# Reshaping a nanobody against a Brevibacillus carrier domain

The starting design was a 118-residue nanobody docked against a largely helical target, a carrier domain-containing protein from Brevibacillus, possibly just one domain of it. Every structure and binding outcome here was computed, not measured.

Target sequence: MGTTNSADYGLVIKNDLAEIIKSHYGQEVDPASISNDLDIIKQYNLDSIVIMELLVTIEKRFDIQIEDDELSSELVRTIHTVVTYIQSKKR

Starting nanobody: QVQLQESGGGLVQAGGSLRLSCAASGTTSILDAMGWYRQAPGKERELVAGINSARYAKYADSVKSRFTISRDNAKNTVYLQMNSLKPEDTAVYYCAALLEGPELYMYWGQGTQVTVSS

This is the structural model for those sequences.
Amino acid sequence: MGTTNSADYGLVIKNDLAEIIKSHYGQEVDPASISNDLDIIKQYNLDSIVIMELLVTIEKRFDIQIEDDELSSELVRTIHTVVTYIQSKKR
Amino acid sequence: QVQLQESGGGLVQAGGSLRLSCAASGTTSILDAMGWYRQAPGKERELVAGINSARYAKYADSVKSRFTISRDNAKNTVYLQMNSLKPEDTAVYYCAALLEGPELYMYWGQGTQVTVSS
């Protein structure tokens, strides 16, 4: 089920990220502790498999397609940049 | 431009085996993460197995001990050995790859059908 506004997008992504981190690393992360401006790649030492899973999860969750020329490490670096990107694809 | 080509799908009886291959072309760089996703009719796409360039592998719980992912970094090719196949494994299997560098590039194959008859 999708969300309809940016506040909902951020919370959904934080929940998804926490589940991915638990599944791949076995680490419990409180989604509420994830600041929108936090560098999540660095904070959680996300490896390329986890980043791939996050991108797939975002596409599925928000029913969007991320184009090859739109992919960068900066796209997924923070919750804020992911939310901003999703909003641009929904307009 | 990187392209992924899957092969090895088909029809097999339950309990049988298949080996999927996915070759990447259009780059001389080693792809970082490579893996397999699958999607059955009416179901969400799910990660089956992933492997990084250091050959660290992760598997979905439903395929652990039955499937093995491996890679040949010199050929930028990933393999999925599927043993003890069940009808529940029936799906389109998609190769995915992530090239990490100054930019993240995510690539998908077109998919290969695996059908497991009971």
């Amino acid at each position: 089920m999708g969300t309809t506004n940016s506040a909902d997008y951020g919370l959904v992504i934080k929940n998804d990220l926490a589940e991915i981190i638990k599944s791949h690393y076995g680490q419990e992360v409180d989604p509420a502790s994830i600041s929108n401006d936090l560098d999540i790649i660095k904070q959680y030492n996300l490896d390329s498999i986890v980043i791939m899973e996050l991108l797939v999860t975002i596409e599925k969750r928000f029913d969007i397609q991320i184009e090859d020329d739109e992919l960068s490490s900066e796209l997924v670096r923070t919750i804020h940049t992911v939310v901003t990107y999703i909003q641009s694809k929904k307009r | 431009q990187v392209q992924l080509q899957e092969s090895g799908g088909g029809l097999v009886q339950a309990g049988g085996s298949l080996r999927l291959s996915c070759a990447a072309s259009g780059t001389t760089s080693i792809l970082d993460a490579m893996g397999w996703y699958r999607q059955a009719p009416g179901k969400e796409r799910e990660l089956v197995a992933g492997i990084n360039s250091a050959r660290y592998a992760k598997y979905a719980d439903s395929v652990k001990s039955r499937f093995t992912i491996s890679r040949d970094n010199a050929k930028n090719t990933v393999y999925l050995q599927m043993n003890s196949l069940k009808p529940e494994d029936t799906a389109v299997y998609y190769c995915a790859a992530l090239l990490e560098g100054p930019e993240l590039y995510m690539y998908w194959g077109q998919g290969t059908q695996v059908t497991v008859s009971s």

Numbering is sequential along each chain and follows no antibody scheme. The nanobody's Ala33 (CDR1), Asn52 (CDR2) and Leu98 (CDR3) surrounded the target's helical patch of Ser48, Ile49, Ile51 and Met52. Further along CDR3, Leu104 met target Ser72 and Ser73, and Met106 met target Met52 and Leu55. In the framework, Tyr37 hydrogen-bonded to target Glu53, Glu44 formed a salt bridge with target Lys60, and Trp108 rested on target Val56.

In each round, a script made substitutions in the parent sequence, the best nanobody up to that point, and the variant was compared with that parent.

## Round 1: G35E + L104S + Y107D

G35E + L104S + Y107D appeared detrimental to predicted binding. Leu104 had leaned on target Ser72 and Ser73, Gly35 had grazed target Met52, and Tyr107 had lacked a stable partner. The variant could not be placed reliably. Lost leucine packing or a charge beside the methionine could have been responsible.

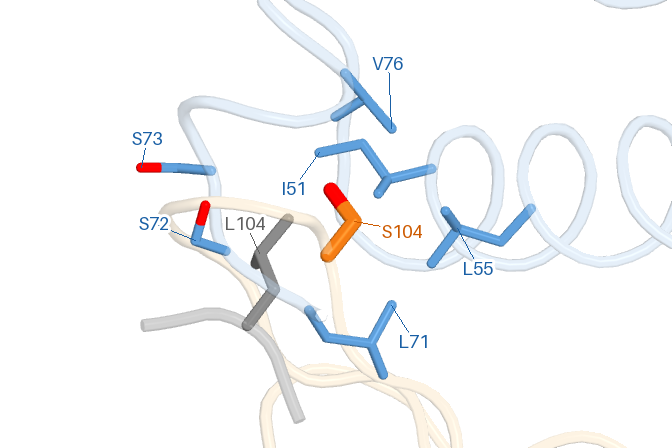
L104S overlaid on the parent's pose near target Leu71, Ser72 and Ser73, with the old side chain gray, the new one orange and target residues blue. These views use one predicted model apiece and draw its polar contacts as dashes; a bond that most other predictions lack is treated as absent in the text.

## Round 2: A33M

The short version for A33M: likely worse binding. Ala33 in CDR1 had nestled among target Ser48, Ile49 and Met52. With methionine, no convincing complex emerged, suggesting too little room for a long side chain.

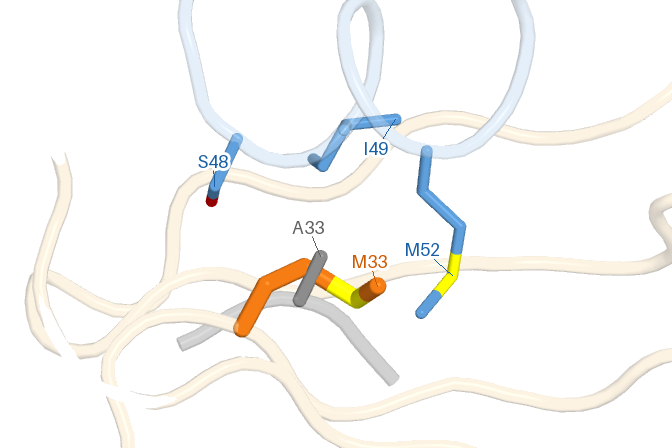
A33M with target Ser48, Ile49 and Met52.

## Round 3: G50S + Y56F

Given G50S + Y56F, the model expected diminished binding. Both CDR2 residues had only brushed target Ile49, yet adding a side chain at one and removing a hydroxyl from the other left the docking uncertain.

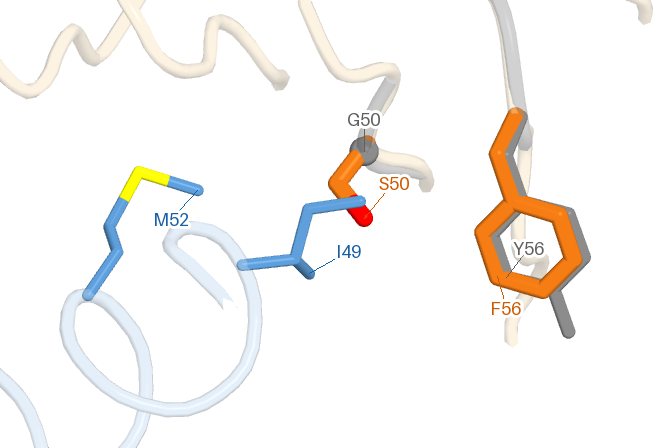
G50S + Y56F overlaid on the parent's pose, with target Ile49 and Met52.

## Round 4: Y56W

Y56W appeared inconsequential for predicted binding, so the parent stayed. Tryptophan skimmed target Ile49 just as tyrosine had, and the larger ring apparently found nothing more to grip.

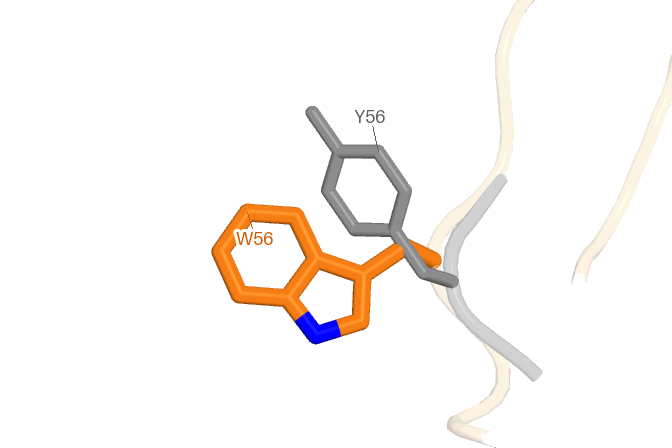
Y56W, with no target residue close enough to draw.

## Round 5: D32N + L98F + E100K

For D32N + L98F + E100K, the forecast was worse binding. Leu98 had sat against target Ser48 and Ile51, Asp32 had grazed target Ser48, and Glu100 had held no lasting contact. No dependable pose remained. Phenylalanine may have crowded the helix, though two charges changed as well.

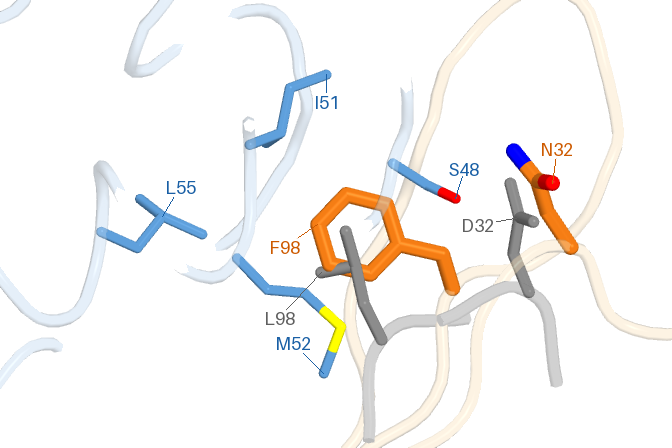
L98F + D32N with target Ser48, Ile51 and Met52.

## Round 6: G50S + P102N

With G50S + P102N, the model expected weaker binding. Gly50 had lain at the edge of target Ile49, and Pro102 at the edge of target Ser73. The pose became unreliable, and losing proline's rigidity could not be separated from adding the serine.

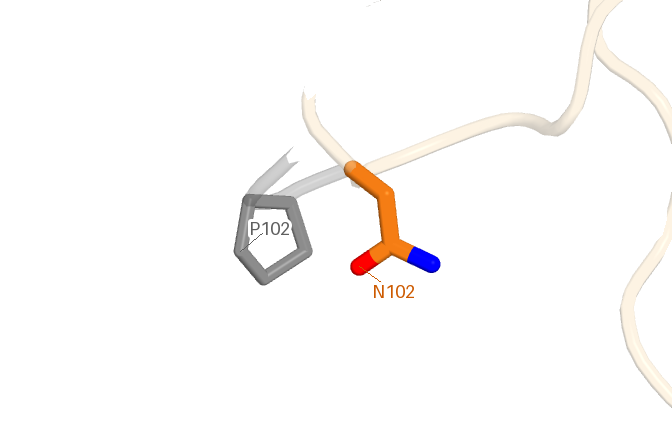
P102N overlaid on the parent's pose, with no target residue close enough to draw.

## Round 7: G50S

G50S alone appeared detrimental to predicted binding. Glycine's contact with target Ile49 had been faint, yet serine was enough to unsettle the complex. Glycine probably supplied clearance or a backbone shape that serine could not.

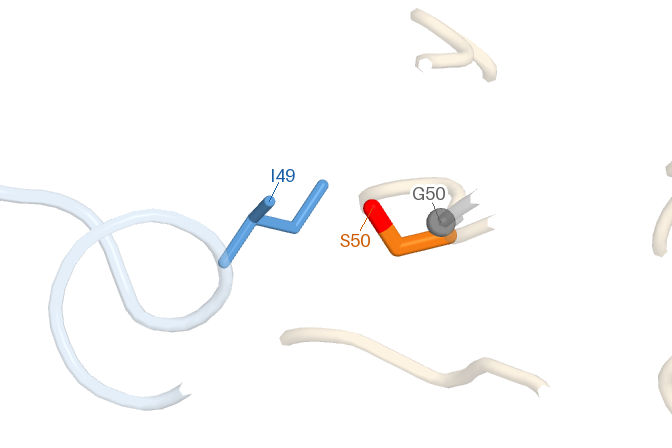
G50S beside target Ile49.

## Round 8: D32F + G50L + I51W

The short version for D32F + G50L + I51W: likely worse binding. Asp32 had brushed target Ser48, while Gly50 and Ile51 had brushed target Ile49. The bulkier, more hydrophobic variant found no credible fit, perhaps through crowding.

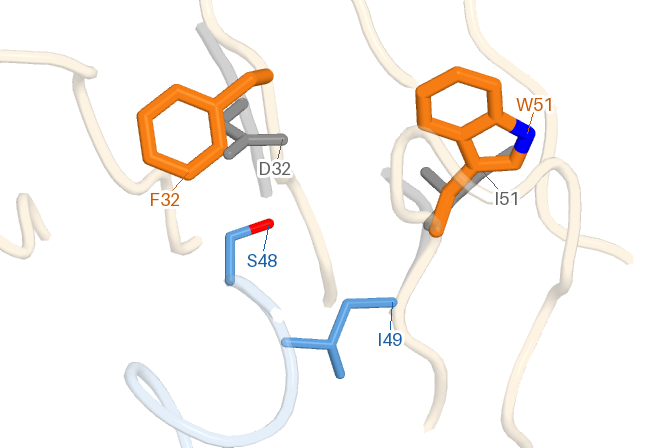
D32F + I51W overlaid on the parent's pose, with target Ser48 and Ile49.

## Round 9: L98N + Y105D

Given L98N + Y105D, the model expected diminished binding. Leu98 had covered target Ser48 and Ile51, whereas Tyr105 had no consistent partner. The variant's placement was doubtful. Asparagine would be a poor match for isoleucine, and aspartate may have been repelled by the target's acidic loop.

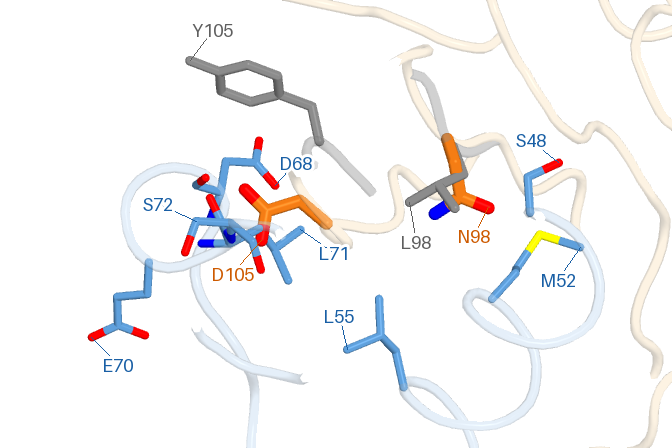
L98N + Y105D overlaid on the parent's pose, with target Ser48, Met52, Asp68 and Glu70.

## Round 10: G50T

G50T appeared harmful to modelled binding. Once again, replacing the glycine beside target Ile49 left no trustworthy pose. Serine, threonine and, in combination, leucine had all fared alike, suggesting little tolerance for a side chain here.

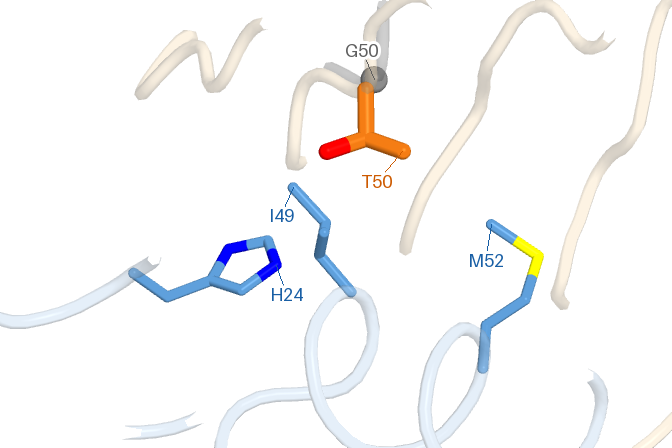
G50T with target His24, Ile49 and Met52.

## Round 11: Y56I + E100L + P102D

For Y56I + E100L + P102D, the forecast was far better binding, and this variant became the parent sequence. The substituted residues made only light contacts: position 56 still grazed target Ile49, position 102 still grazed target Ser73, and Leu100 newly reached target Ser48.

The clearer gains lay elsewhere in CDR3. Leu104 now pressed against target Leu55 and Leu71, and Tyr105 against target Asp68. The loop may have reseated with its leucine in more hydrophobic surroundings, but no single substitution could be credited.

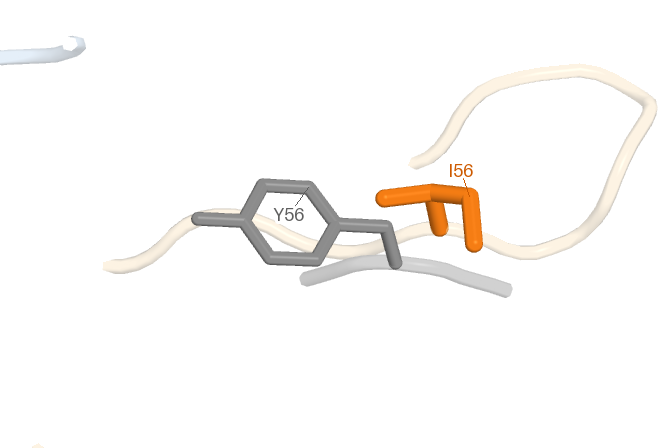
Y56I, with no target residue close enough to draw.

## Round 12: M34S + G101F

With M34S + G101F, the model expected poorer binding. Position 34 kept its faint contact with target Met52, but Phe101 lost the hydrogen bond that Gly101's backbone had made to target Ser73. The loop may have needed glycine's flexibility, although shrinking Met34 could also have disturbed the nanobody's core.

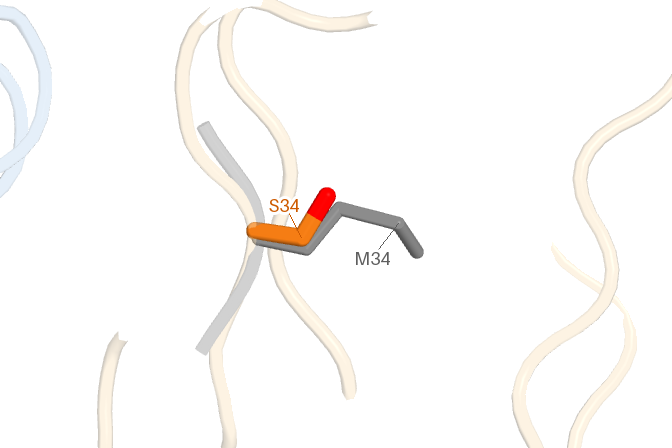
M34S, with no target residue close enough to draw.

## Round 13: E103H + M106L

E103H + M106L appeared beneficial to predicted binding, and both were carried forward. Glu103 had skirted target Leu71, Ser72 and Ser73, whereas histidine settled against target Asp69, plausibly easing repulsion near that acidic loop. Met106 had contacted target Leu55, Glu59 and Ile66, while leucine sat on the nonpolar pair Leu55 and Val56. Framework Trp108 also gained a hydrogen bond to target Glu59. Either substitution could have driven the gain.

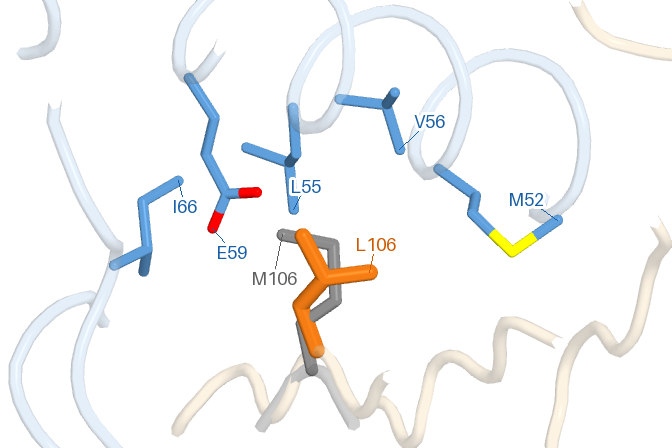
M106L with target Leu55, Val56, Glu59 and Ile66.

## Round 14: L99R + Y107N

The short version for L99R + Y107N: likely better binding, so both joined the parent sequence. Neither new residue held a stable target contact, though Tyr107 had brushed target Asp68. The effect seemed indirect: Leu100 came to rest on target Ile51, Gly101 gained a hydrogen bond between its backbone and that of target Ser73, and Leu98 eased off target Ser48.

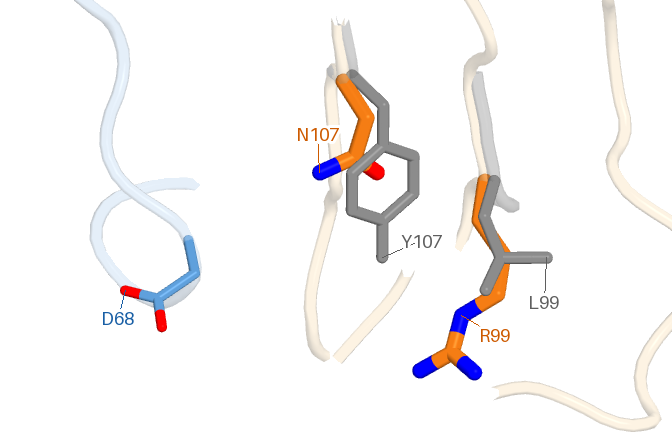
Y107N + L99R with target Asp68.

## Round 15: N52Y + L106V

Given N52Y + L106V, the model expected greatly diminished binding. Asn52 had fitted against target Ile49, and Leu106 against target Leu55 and Val56. The variant could not be docked with confidence. Tyrosine may have been too large, valine too short, or both.

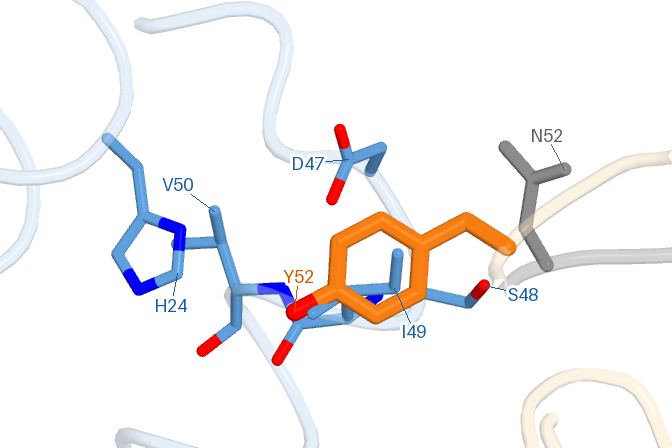
N52Y overlaid on the parent's pose, with target His24, Asp47 and Ile49.

## Round 16: D32N + G101L

D32N + G101L appeared severely detrimental to predicted binding. Asn32 preserved the backbone hydrogen bond from position 32 to target Ser48, but Leu101 lost glycine's bonds to target Ser73. As in round 12, this pointed toward a need for Gly101, though it was never changed alone.

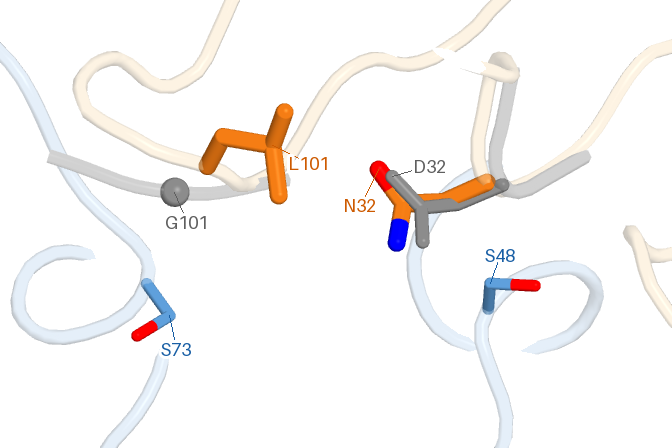
G101L + D32N with target Ser48 and Ser73.

## Round 17: Y105S

For Y105S, the forecast was better binding, and the serine was kept. Both residues lay against target Asp68, so the contacts did not explain the gain. A small hydroxyl side chain may simply have suited that charged loop better than an aromatic ring.

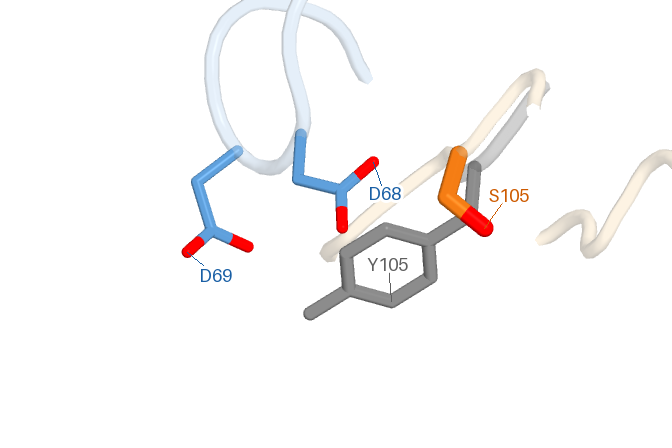
Y105S with target Asp68 and Asp69.

## Round 18: I56F + L100H

With I56F + L100H, the model expected reduced binding. Position 56 remained marginal to target Ile49. Leu100 had sat firmly on target Ile51, but the more polar histidine only skimmed it and target Ile41, Ser73 and Val76. Gly101 also lost its bond to the backbone of target Ser73. New contacts from Leu98 to target Ser48 and from Leu104 to target Leu75 apparently did not compensate.

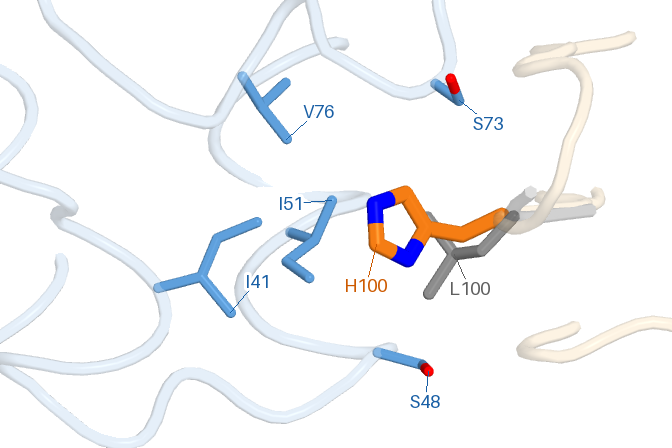
L100H with target Ile41, Ile51, Ser73 and Val76.

## Round 19: N107Y

N107Y appeared detrimental to predicted binding. Asn107 by now hydrogen-bonded to target Asp68. Tyrosine kept that bond and added packing, Ser105 gained a bond to the same aspartate, and Leu98 returned to target Ser48. However, Gly101 lost its bond to the backbone of target Ser73, and Leu104 slipped off target Ser72. This partly reversed round 14, suggesting that asparagine let the whole loop sit better.

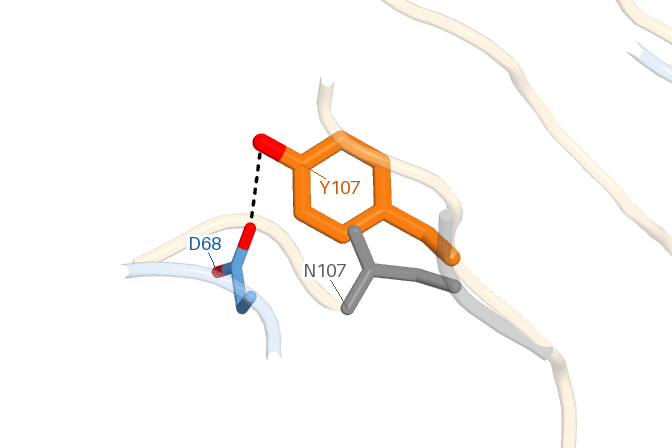
N107Y beside target Asp68.

## The resulting design

The best design came from round 17 and carried Y56I + L99R + E100L + P102D + E103H + Y105S + M106L + Y107N. Its interface was modelled with confidence, and its predicted binding was far better than the starting design's.

Final nanobody: QVQLQESGGGLVQAGGSLRLSCAASGTTSILDAMGWYRQAPGKERELVAGINSARIAKYADSVKSRFTISRDNAKNTVYLQMNSLKPEDTAVYYCAALRLGDHLSLNWGQGTQVTVSS

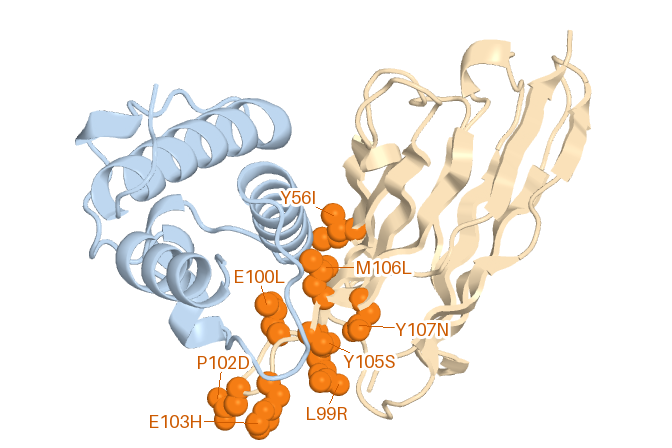
The final complex, with the target pale blue, the nanobody pale orange and side chains that differ from the start as orange spheres.

## What this target wants from a binder

The predictions favored compact residues around target Ile49 and Met52, namely the nanobody's Ala33, Gly50 and probably Asn52. They also favored leucines at 98, 100, 104 and 106, covering the target's nonpolar Ile51, Met52, Leu55, Val56, Leu71 and Val76.

Polar contacts bordered that patch. Gly101 bonded through its backbone to target Ser73, while His103, Ser105 and Asn107 offered polar side chains, none acidic, to target Asp68 and Asp69. Framework Tyr37, Glu44 and Trp108 paired with target Glu53, Lys60 and Glu59, respectively, though they were never varied.

Single substitutions argued against bulk at 33, a side chain at 50, and tyrosine at 105 or 107. Combined substitutions argued, less directly, against replacing Gly101 or the interface leucines. Overall, the predictions favored keeping CDR3 seated against target Ser73 over adding contacts at one position.